Target: four helix bundle protein from the Microgenomates group

Target sequence: MTNMNTFRFRKFKVYQDSLKFRKEIRYLIDTYFPKKELYLLSDQLLRATNSVILNIAEGTDRSTDKDFANFLNKSQTSINEIVSCFDIALVDNYISEKVHDDYLFKAIHLVDQLTAFRNKLLKFPSK

Starting binder: MSKKFKKFLKKSKGKSGEEYIELARYYLKKYRENGGDEEEREDLMRMVTYAVRQASKQGLFFSI

Structure prediction before any mutation:
């Protein structure tokens, strides 16, 4: 019988939003990134995107809230890598400033969610 | 909180989600153009982040 808390990370808004973000990042790559980047920038961007998602999940049932907060920080540092990939795409002229803005705003939204979650864990630890 | 950011908060209330996205874009452009003043750059990014958060509350990100 599944506990209501089994796989509870699936209910986190930030986890759901990170899955949607990955779908949009795949669209970004498929639409704008040249095929020469397939195993370079495109691969790096997708790996960083996966890391955001997986660190939320991995951190959720760690033994302490401090450890959970550390995994949420790993998700945030992976978003820094994602934004760097966006910056490279802009500098190399794969995407316009408008496209860069739109994806940056989505990344900022996720960082805000992660920061709020991490702060709550550190301020009001349950374990 | 800086005096400039407090004025921004008063002026930015009551906007639509679309207006908040345009506000975020405006201040991000200013952030990109700002070459040296770290305090001003920090205020500009706070304005961007606030506007993005307000737009997000209205469901403008990651809608299906």
């Amino acid at each position: 019988m599944t506990n209501m808390n089994t796989f509870r990370f699936r209910k986190f808004k930030v986890y759901q939003d990170s899955l949607k973000f990955r779908k949009e990042i795949r669209y970004l790559i498929d639409t704008y990134f040249p095929k020469k980047e397939l195993y370079l920038l495109s691969d790096q961007l997708l790996r960083a995107t996966n890391s955001v998602i997986l660190n939320i999940a991995e951190g959720t049932d760690r033994s302490t809230d401090k450890d959970f907060a550390n995994f949420l920080n790993k998700s945030q540092t992976s978003i820094n890598e994602i934004v760097s990939c966006f910056d490279i795409a802009l500098v190399d002229n794969y995407i316009s400033e408008k496209v860069h803005d739109d994806y940056l705003f989505k990344a900022i939204h996720l960082v805000d969610q992660l920061t709020a979650f991490r702060n709550k864990l550190l301020k009001f630890p349950s374990k | 909180m800086s005096k400039k950011f407090k004025k921004f908060l008063k002026k930015s209330k009551g906007k639509s989600g679309e207006e908040y996205i345009e506000l975020a874009r405006y201040y991000l452009k200013k952030y990109r153009e700002n070459g040296g003043d770290e305090e001003e750059r920090e205020d500009l990014m706070r304005m961007v982040t606030y506007a993005v958060r307000q737009a997000s509350k209205q469901g403008l990100f990651f809608s299906i």

All structures and outcomes here are computed predictions, with nothing measured in a lab.

## Variant 1

What follows from changing the binder's Leu28 to Val in helix 2 and Phe61 to Tyr in its tail loop?

Result: Predicted binding is reduced. Leu28 lay against target Asp101, Leu104 and Phe105, which the shorter Val may struggle to reach. The variant has no reliable pose, so either edit could be responsible.

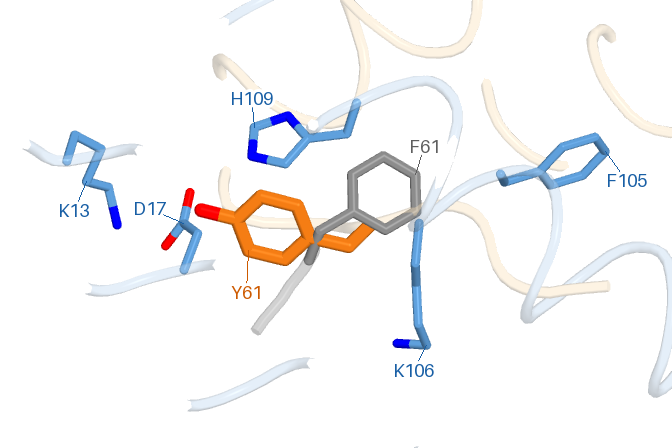
Phe61 to Tyr, overlaid on the parent pose near target Phe105, Lys106 and His109, with the old side chain gray, the new orange and target residues blue. Here and below, any dashes link polar atoms that lie close in one sampled model; only those that persist from model to model count as bonds in the text.

## Variant 2

How does the binder fare with Thr49 to Lys in helix 3 and Phe61 to Leu?

Result: A large predicted gain makes this the parent sequence. Thr49 rested on target Ile108, which Lys only grazes. Leu61 keeps target His109 but trades Phe105 for a backbone hydrogen bond to Lys106. Binder Ser63 and Ile64 gain backbone bonds to target Glu24, suggesting a better-seated tail, although binder Phe62 loses some contacts.

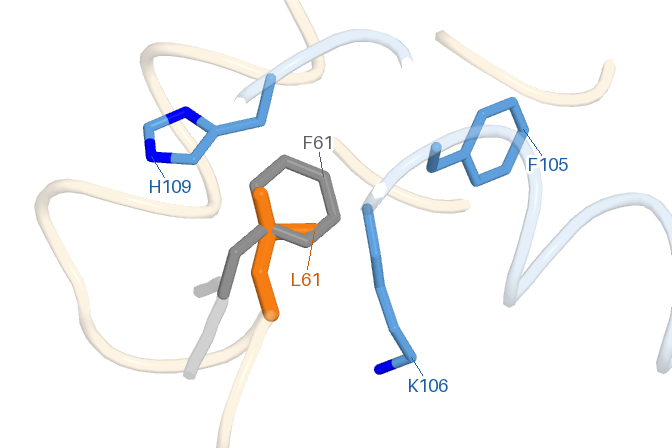
Phe61 to Leu beside target Phe105, Lys106 and His109.

## Variant 3

What about Leu28 to Met with Lys49 to Leu?

Result: The variant ranks far lower and cannot be placed with confidence. Lys49 made little contact, so losing the fit of branched Leu28 against target Leu104 and Phe105 seems the likelier cause.

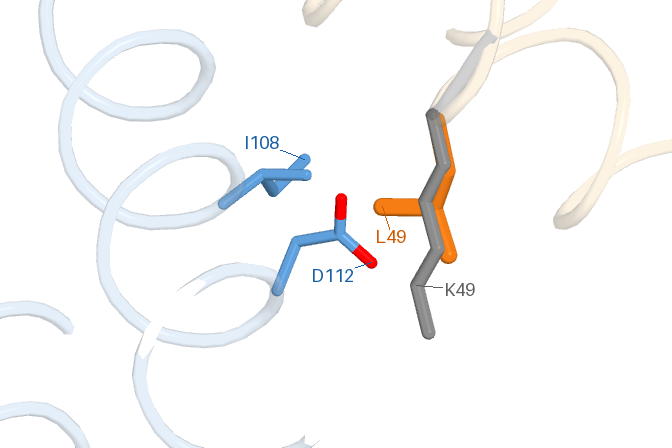
Lys49 to Leu, overlaid on the parent pose near target Ile108 and Asp112.

## Variant 4

How do Leu28 to Asn and, in helix 3, Ser56 to Gln compare with the parent sequence?

Result: This is expected to be a much weaker binder, with no dependable pose. Polar Asn probably suits target Leu104 and Phe105 poorly, and Gln may crowd target His109, to which Ser56 hydrogen-bonded.

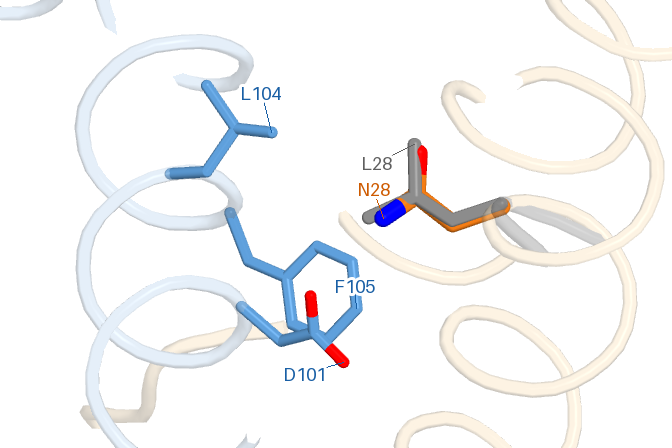
Leu28 to Asn, overlaid on the parent pose near target Asp101, Leu104 and Phe105.

## Variant 5

What happens when helix 2 takes Ile21 to Leu and Leu28 to His?

Result: Predicted binding is sharply reduced, and the pose is uncertain. Ile21 only brushed the target, so suspicion falls on the polar His ring replacing Leu beside target Leu104 and Phe105.

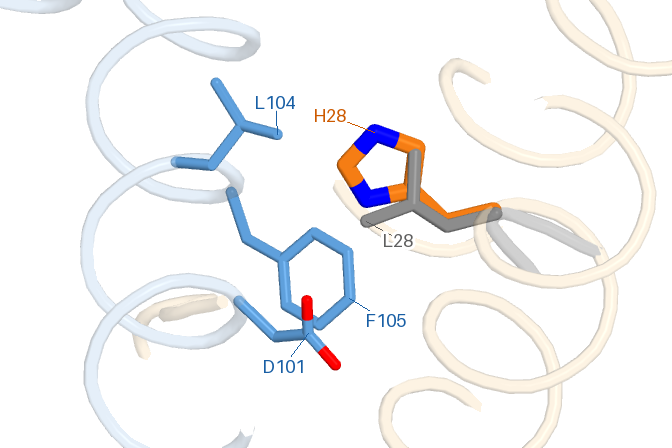
Leu28 to His, overlaid on the parent pose near target Asp101, Leu104 and Phe105.

## Variant 6

What is the effect of Arg32 to Asp in helix 2 and Met45 to Leu in helix 3?

Result: A large predicted loss, with no settled pose. Arg32 formed salt bridges with target Glu97 and Asp101, which Asp would probably repel. Met45 only skimmed target Ile108.

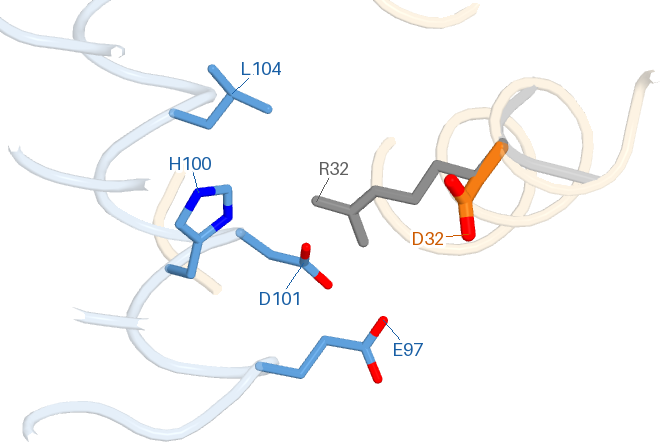
Arg32 to Asp, overlaid on the parent pose near target Glu97, His100 and Asp101.

## Variant 7

Where does a variant rank with Arg25 to Tyr in helix 2, Arg53 to Lys in helix 3, and Phe62 to Asn and Ile64 to Arg in the tail?

Result: It ranks lower. Tyr25 replaces salt bridges to target Asp101 and Asp102 with packing and a hydrogen bond. Lys53 loses the bridge to target Asp112, Asn62 retains only target Lys20, and Arg64 loses the backbone bond to target Glu24. The cost may be shared among several edits.

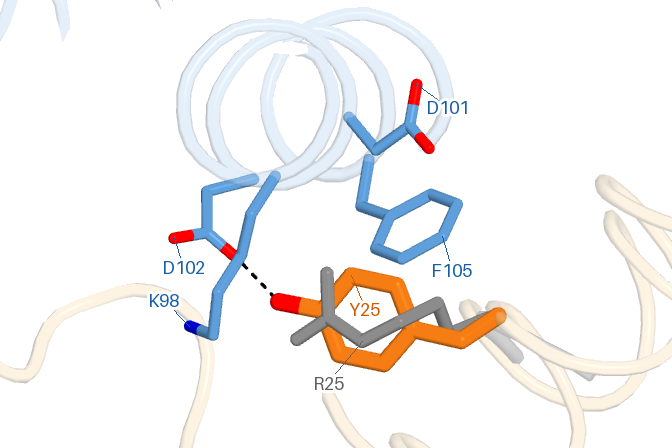
Arg25 to Tyr beside target Lys98, Asp101, Asp102 and Phe105.

## Variant 8

What comes of Gly35 to Lys, in a loop, with Leu61 to Phe?

Result: A weaker binder is expected. Position 35 has no steady target contact either way. Phe61 regains target Phe105, but the tail's backbone bonds to target Lys106 and Glu24 vanish, suggesting that Leu seats the tail better.

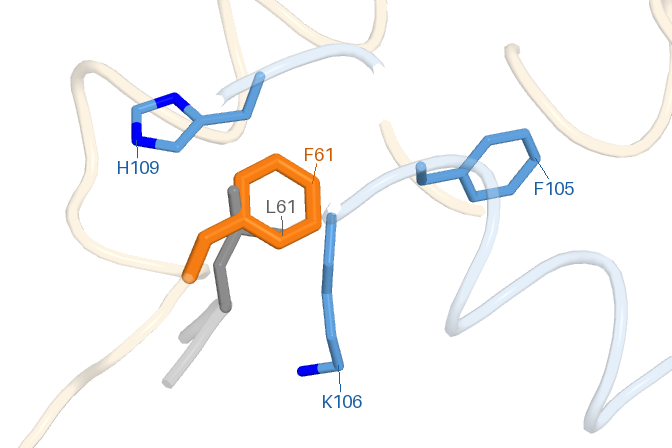
Leu61 to Phe beside target Phe105, Lys106 and His109.

## Variant 9

How does the binder respond to Arg25 to Trp and, in helix 3, Val52 to Tyr?

Result: It ranks far lower, without a trustworthy pose. Trp cannot form Arg25's salt bridges, and Tyr may be too large for Val52's place against target Phe105 and His109.

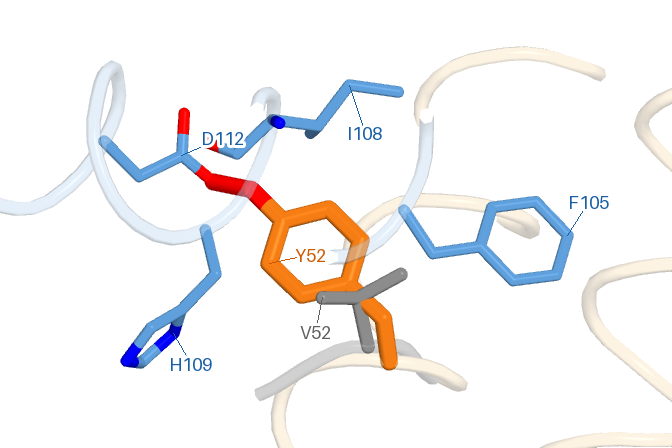
Val52 to Tyr with target Phe105, Ile108, His109 and Asp112.

## Variant 10

What if Arg25 to Tyr is paired with Ser56 to Ala?

Result: Predicted binding is improved, and both edits enter the parent sequence. Arg25 bridged to two target acids but sat near the like charge of target Lys98. Tyr hydrogen-bonds to target Lys98 and Asp102 and lies against Asp101 and Phe105, plausibly relieving that repulsion. Ala56 still touches target His109, so Ser's hydrogen bond appears dispensable.

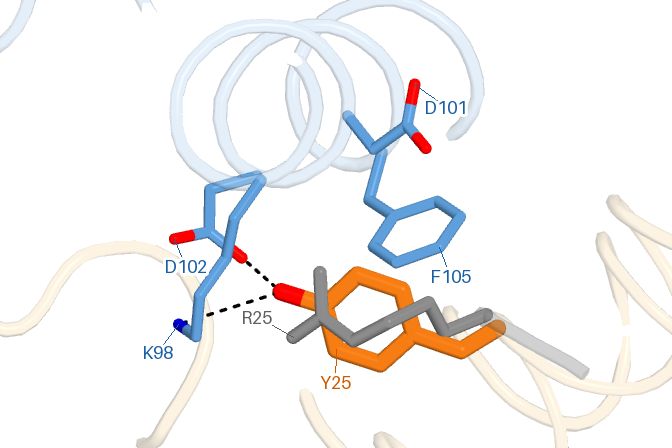
Arg25 to Tyr beside target Lys98, Asp101, Asp102 and Phe105.

## Variant 11

What do Tyr26 to Lys in helix 2 and Leu44 to Tyr in helix 3 do?

Result: Predicted binding is essentially unchanged, and the parent sequence stays. Neither position steadily touches the target before or after.

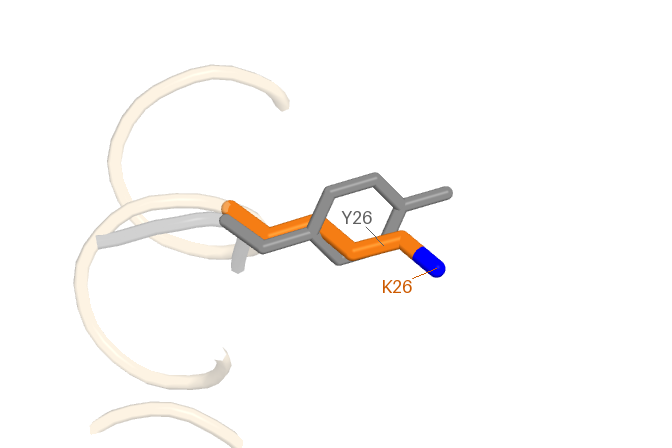
Tyr26 to Lys, with no target residue near enough to draw.

## Variant 12

How does Leu44 to Tyr fare alongside Ile64 to Leu?

Result: The variant ranks higher and becomes the parent sequence. Leu64 keeps the backbone bond to target Glu24 and shifts its packing from target Lys23 to Glu24 and Tyr27. Tyr44 again makes no steady contact, so the tail edit is the likelier contributor.

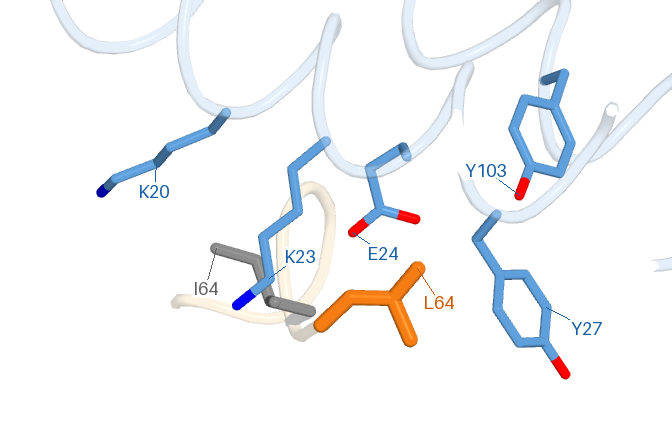
Ile64 to Leu near target Lys23, Glu24 and Tyr27.

## Variant 13

What follows from Leu9 to Ile in helix 1, Ala51 to Ser in helix 3, and Leu60 to Ala and Phe62 to Asp in the tail?

Result: A predicted gain carries all four into the parent sequence. Of these positions, only 62 steadily meets the target, exchanging Phe's broad packing for a salt bridge to target Lys20. Binder Leu64 now reaches target Asp102 and Phe105. The charge pair may help, though the other edits could act indirectly.

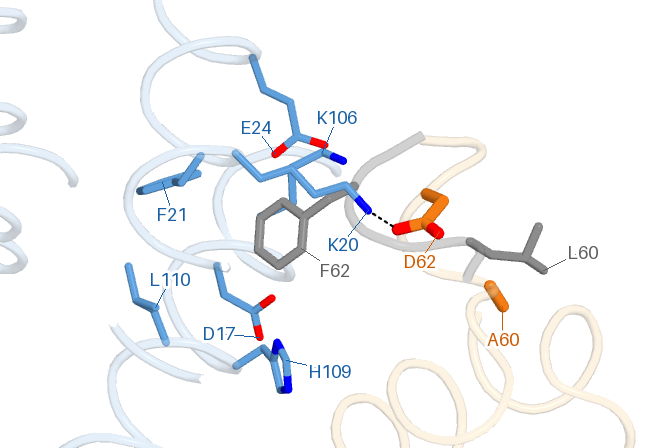
Phe62 to Asp and Leu60 to Ala, with target Asp17, Lys20, Phe21, Lys106 and His109.

## Variant 14

What happens with Val52 to Asn and Arg53 to Tyr?

Result: Predicted binding is greatly reduced, and no clear pose emerges. Val52 nestled against target Phe105, Ile108 and His109, while Arg53 paired with target Asp112. Removing both a nonpolar contact and a charge probably loosens helix 3's hold.

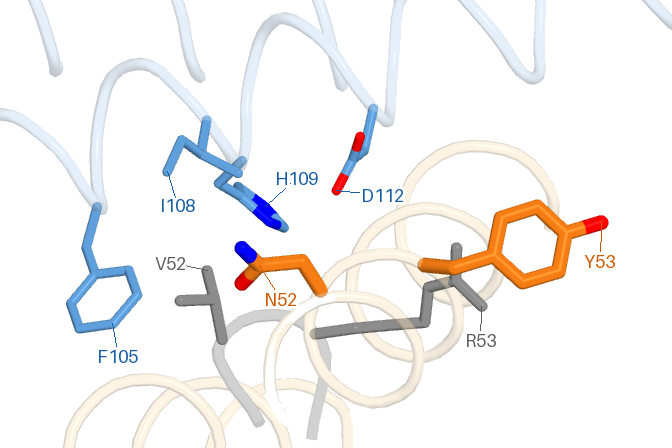
Val52 to Asn and Arg53 to Tyr, with target Phe105, Ile108, His109 and Asp112.

## Variant 15

How do Tyr25 to Phe and Ala56 to Lys affect the design?

Result: It is expected to be a much weaker binder. Phe25 keeps its packing but lacks the hydroxyl that bonded to target Asp102. Lys56 gains a salt bridge to target Asp17 yet approaches positive Lys20. The missing bond, the repulsion or both may be responsible.

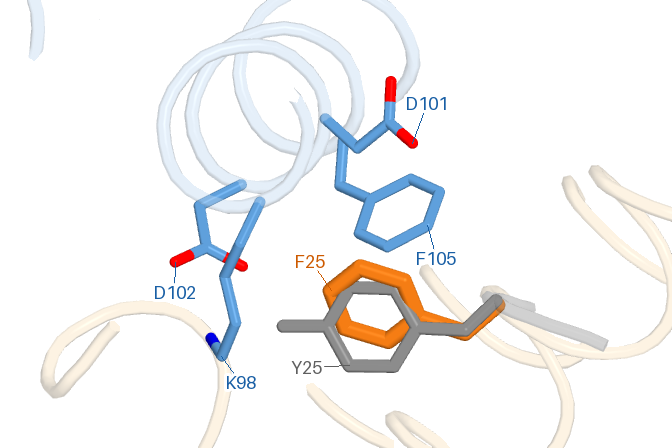
Tyr25 to Phe beside target Asp101, Asp102 and Phe105.

## Variant 16

What about Leu28 to Phe with Asp62 to Pro?

Result: The predicted loss is large. Phe28 touches the same target residues as Leu, so its contacts explain little. Pro62 gives up the bridge to target Lys20, and the tail loses its bond to target Lys106 and packing against Asp102 and Phe105, perhaps because Pro constrains the backbone.

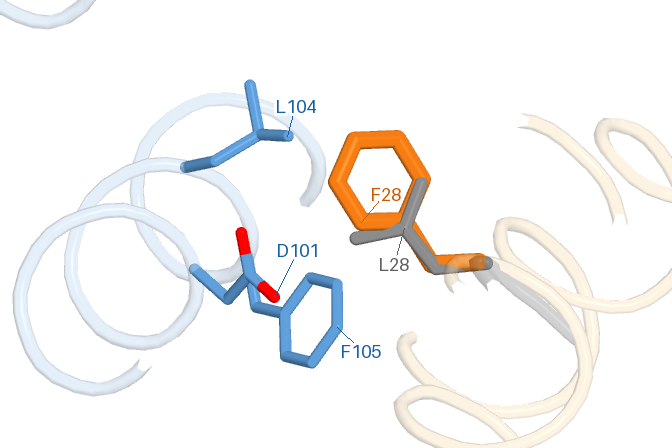
Leu28 to Phe beside target Asp101, Leu104 and Phe105.

## Variant 17

Where does Ala24 to Gly, in helix 2, rank when combined with Lys49 to Arg, Arg53 to Lys and Leu61 to Phe?

Result: It ranks far lower. Gly24 nearly loses contact with target Phe105 and may destabilize the helix. The bridge to target Asp112 passes from binder position 53 to 49. Phe61 again lacks the backbone bond to target Lys106, and the bridge to target Lys20 disappears. No single cause is isolated.

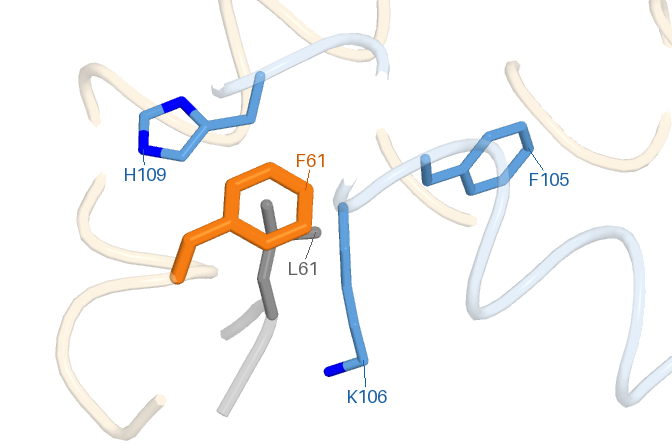
Leu61 to Phe beside target Phe105, Lys106 and His109.

## Variant 18

What comes of Leu28 to Arg, Val48 to Ala in helix 3, Leu61 to Phe and Asp62 to Glu?

Result: Predicted binding is steeply reduced, leaving the pose unresolved. Leu28 and Val48 both pressed against target Phe105, which charged Arg and small Ala probably cover poorly. The tail edits may add to the loss.

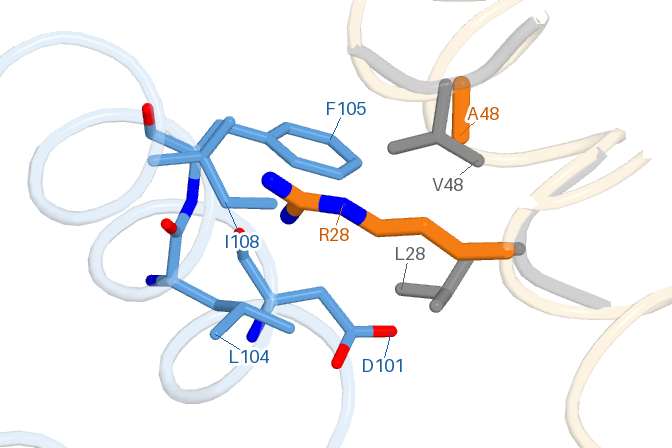
Leu28 to Arg and Val48 to Ala, overlaid on the parent pose near target Asp101, Leu104, Phe105 and Ile108.

## Variant 19

What is the effect of Ala24 to Leu with Arg53 to Gln?

Result: A much weaker binder is expected. Leu24 still meets target Phe105, but binder Tyr25 and Leu28 lose their packing against target Asp101 and Leu104 respectively, as though the added bulk wedges helix 2 away. Neutral Gln53 also forfeits the bridge to target Asp112.

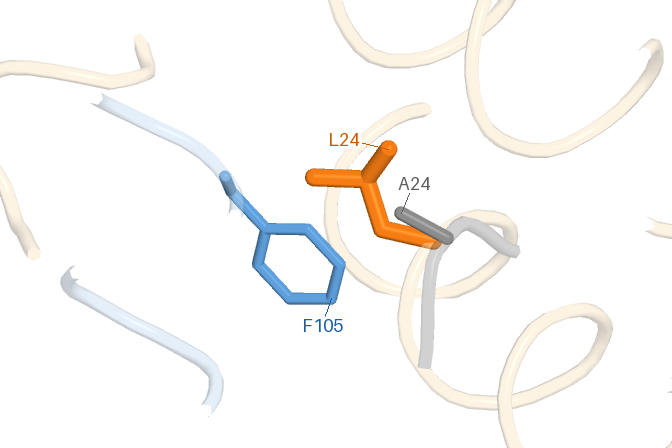
Ala24 to Leu beside target Phe105.

## What the predictions favor

Variant 13 is the best design, ranking far higher than the start. It carries Leu9 to Ile, Arg25 to Tyr, Leu44 to Tyr, Thr49 to Lys, Ala51 to Ser, Ser56 to Ala, Leu60 to Ala, Phe61 to Leu, Phe62 to Asp and Ile64 to Leu.

Final binder: MSKKFKKFIKKSKGKSGEEYIELAYYYLKKYRENGGDEEEREDYMRMVKYSVRQAAKQGALDSL

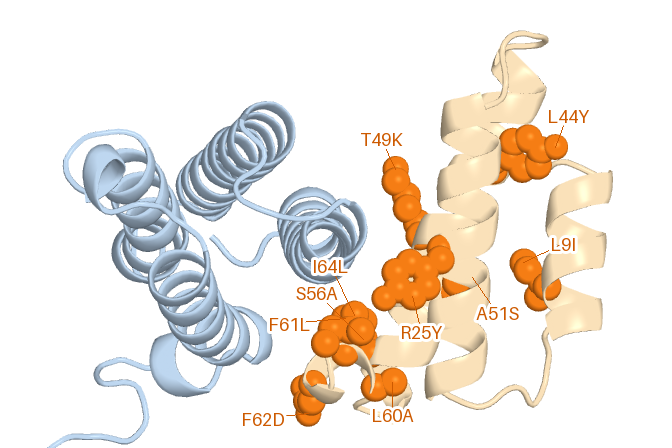
The final complex, with the target pale blue, the binder pale orange and side chains that differ from the start as orange spheres.

Because edits always came in groups, preferences at single positions are inferences. The predictions favor surrounding target Phe105 with closely fitting nonpolar binder residues: Ala24, Leu28, Val48 and Val52. Binder Tyr25 adds a ring to that cluster and a hydroxyl for target Asp102, while small Ala56 suits target His109.

Around this core they favor complementary charges, with binder Arg32 facing target Glu97 and Asp101, binder Arg53 facing target Asp112, and binder Asp62 facing target Lys20. In the tail they prefer Leu at 61 and 64.

On the binder, they disfavor replacing Leu28, Ala24 or Val52, reversing the charge at 32, giving up Arg53, putting long side chains at 56, and placing an aromatic ring at 61 or Pro at 62.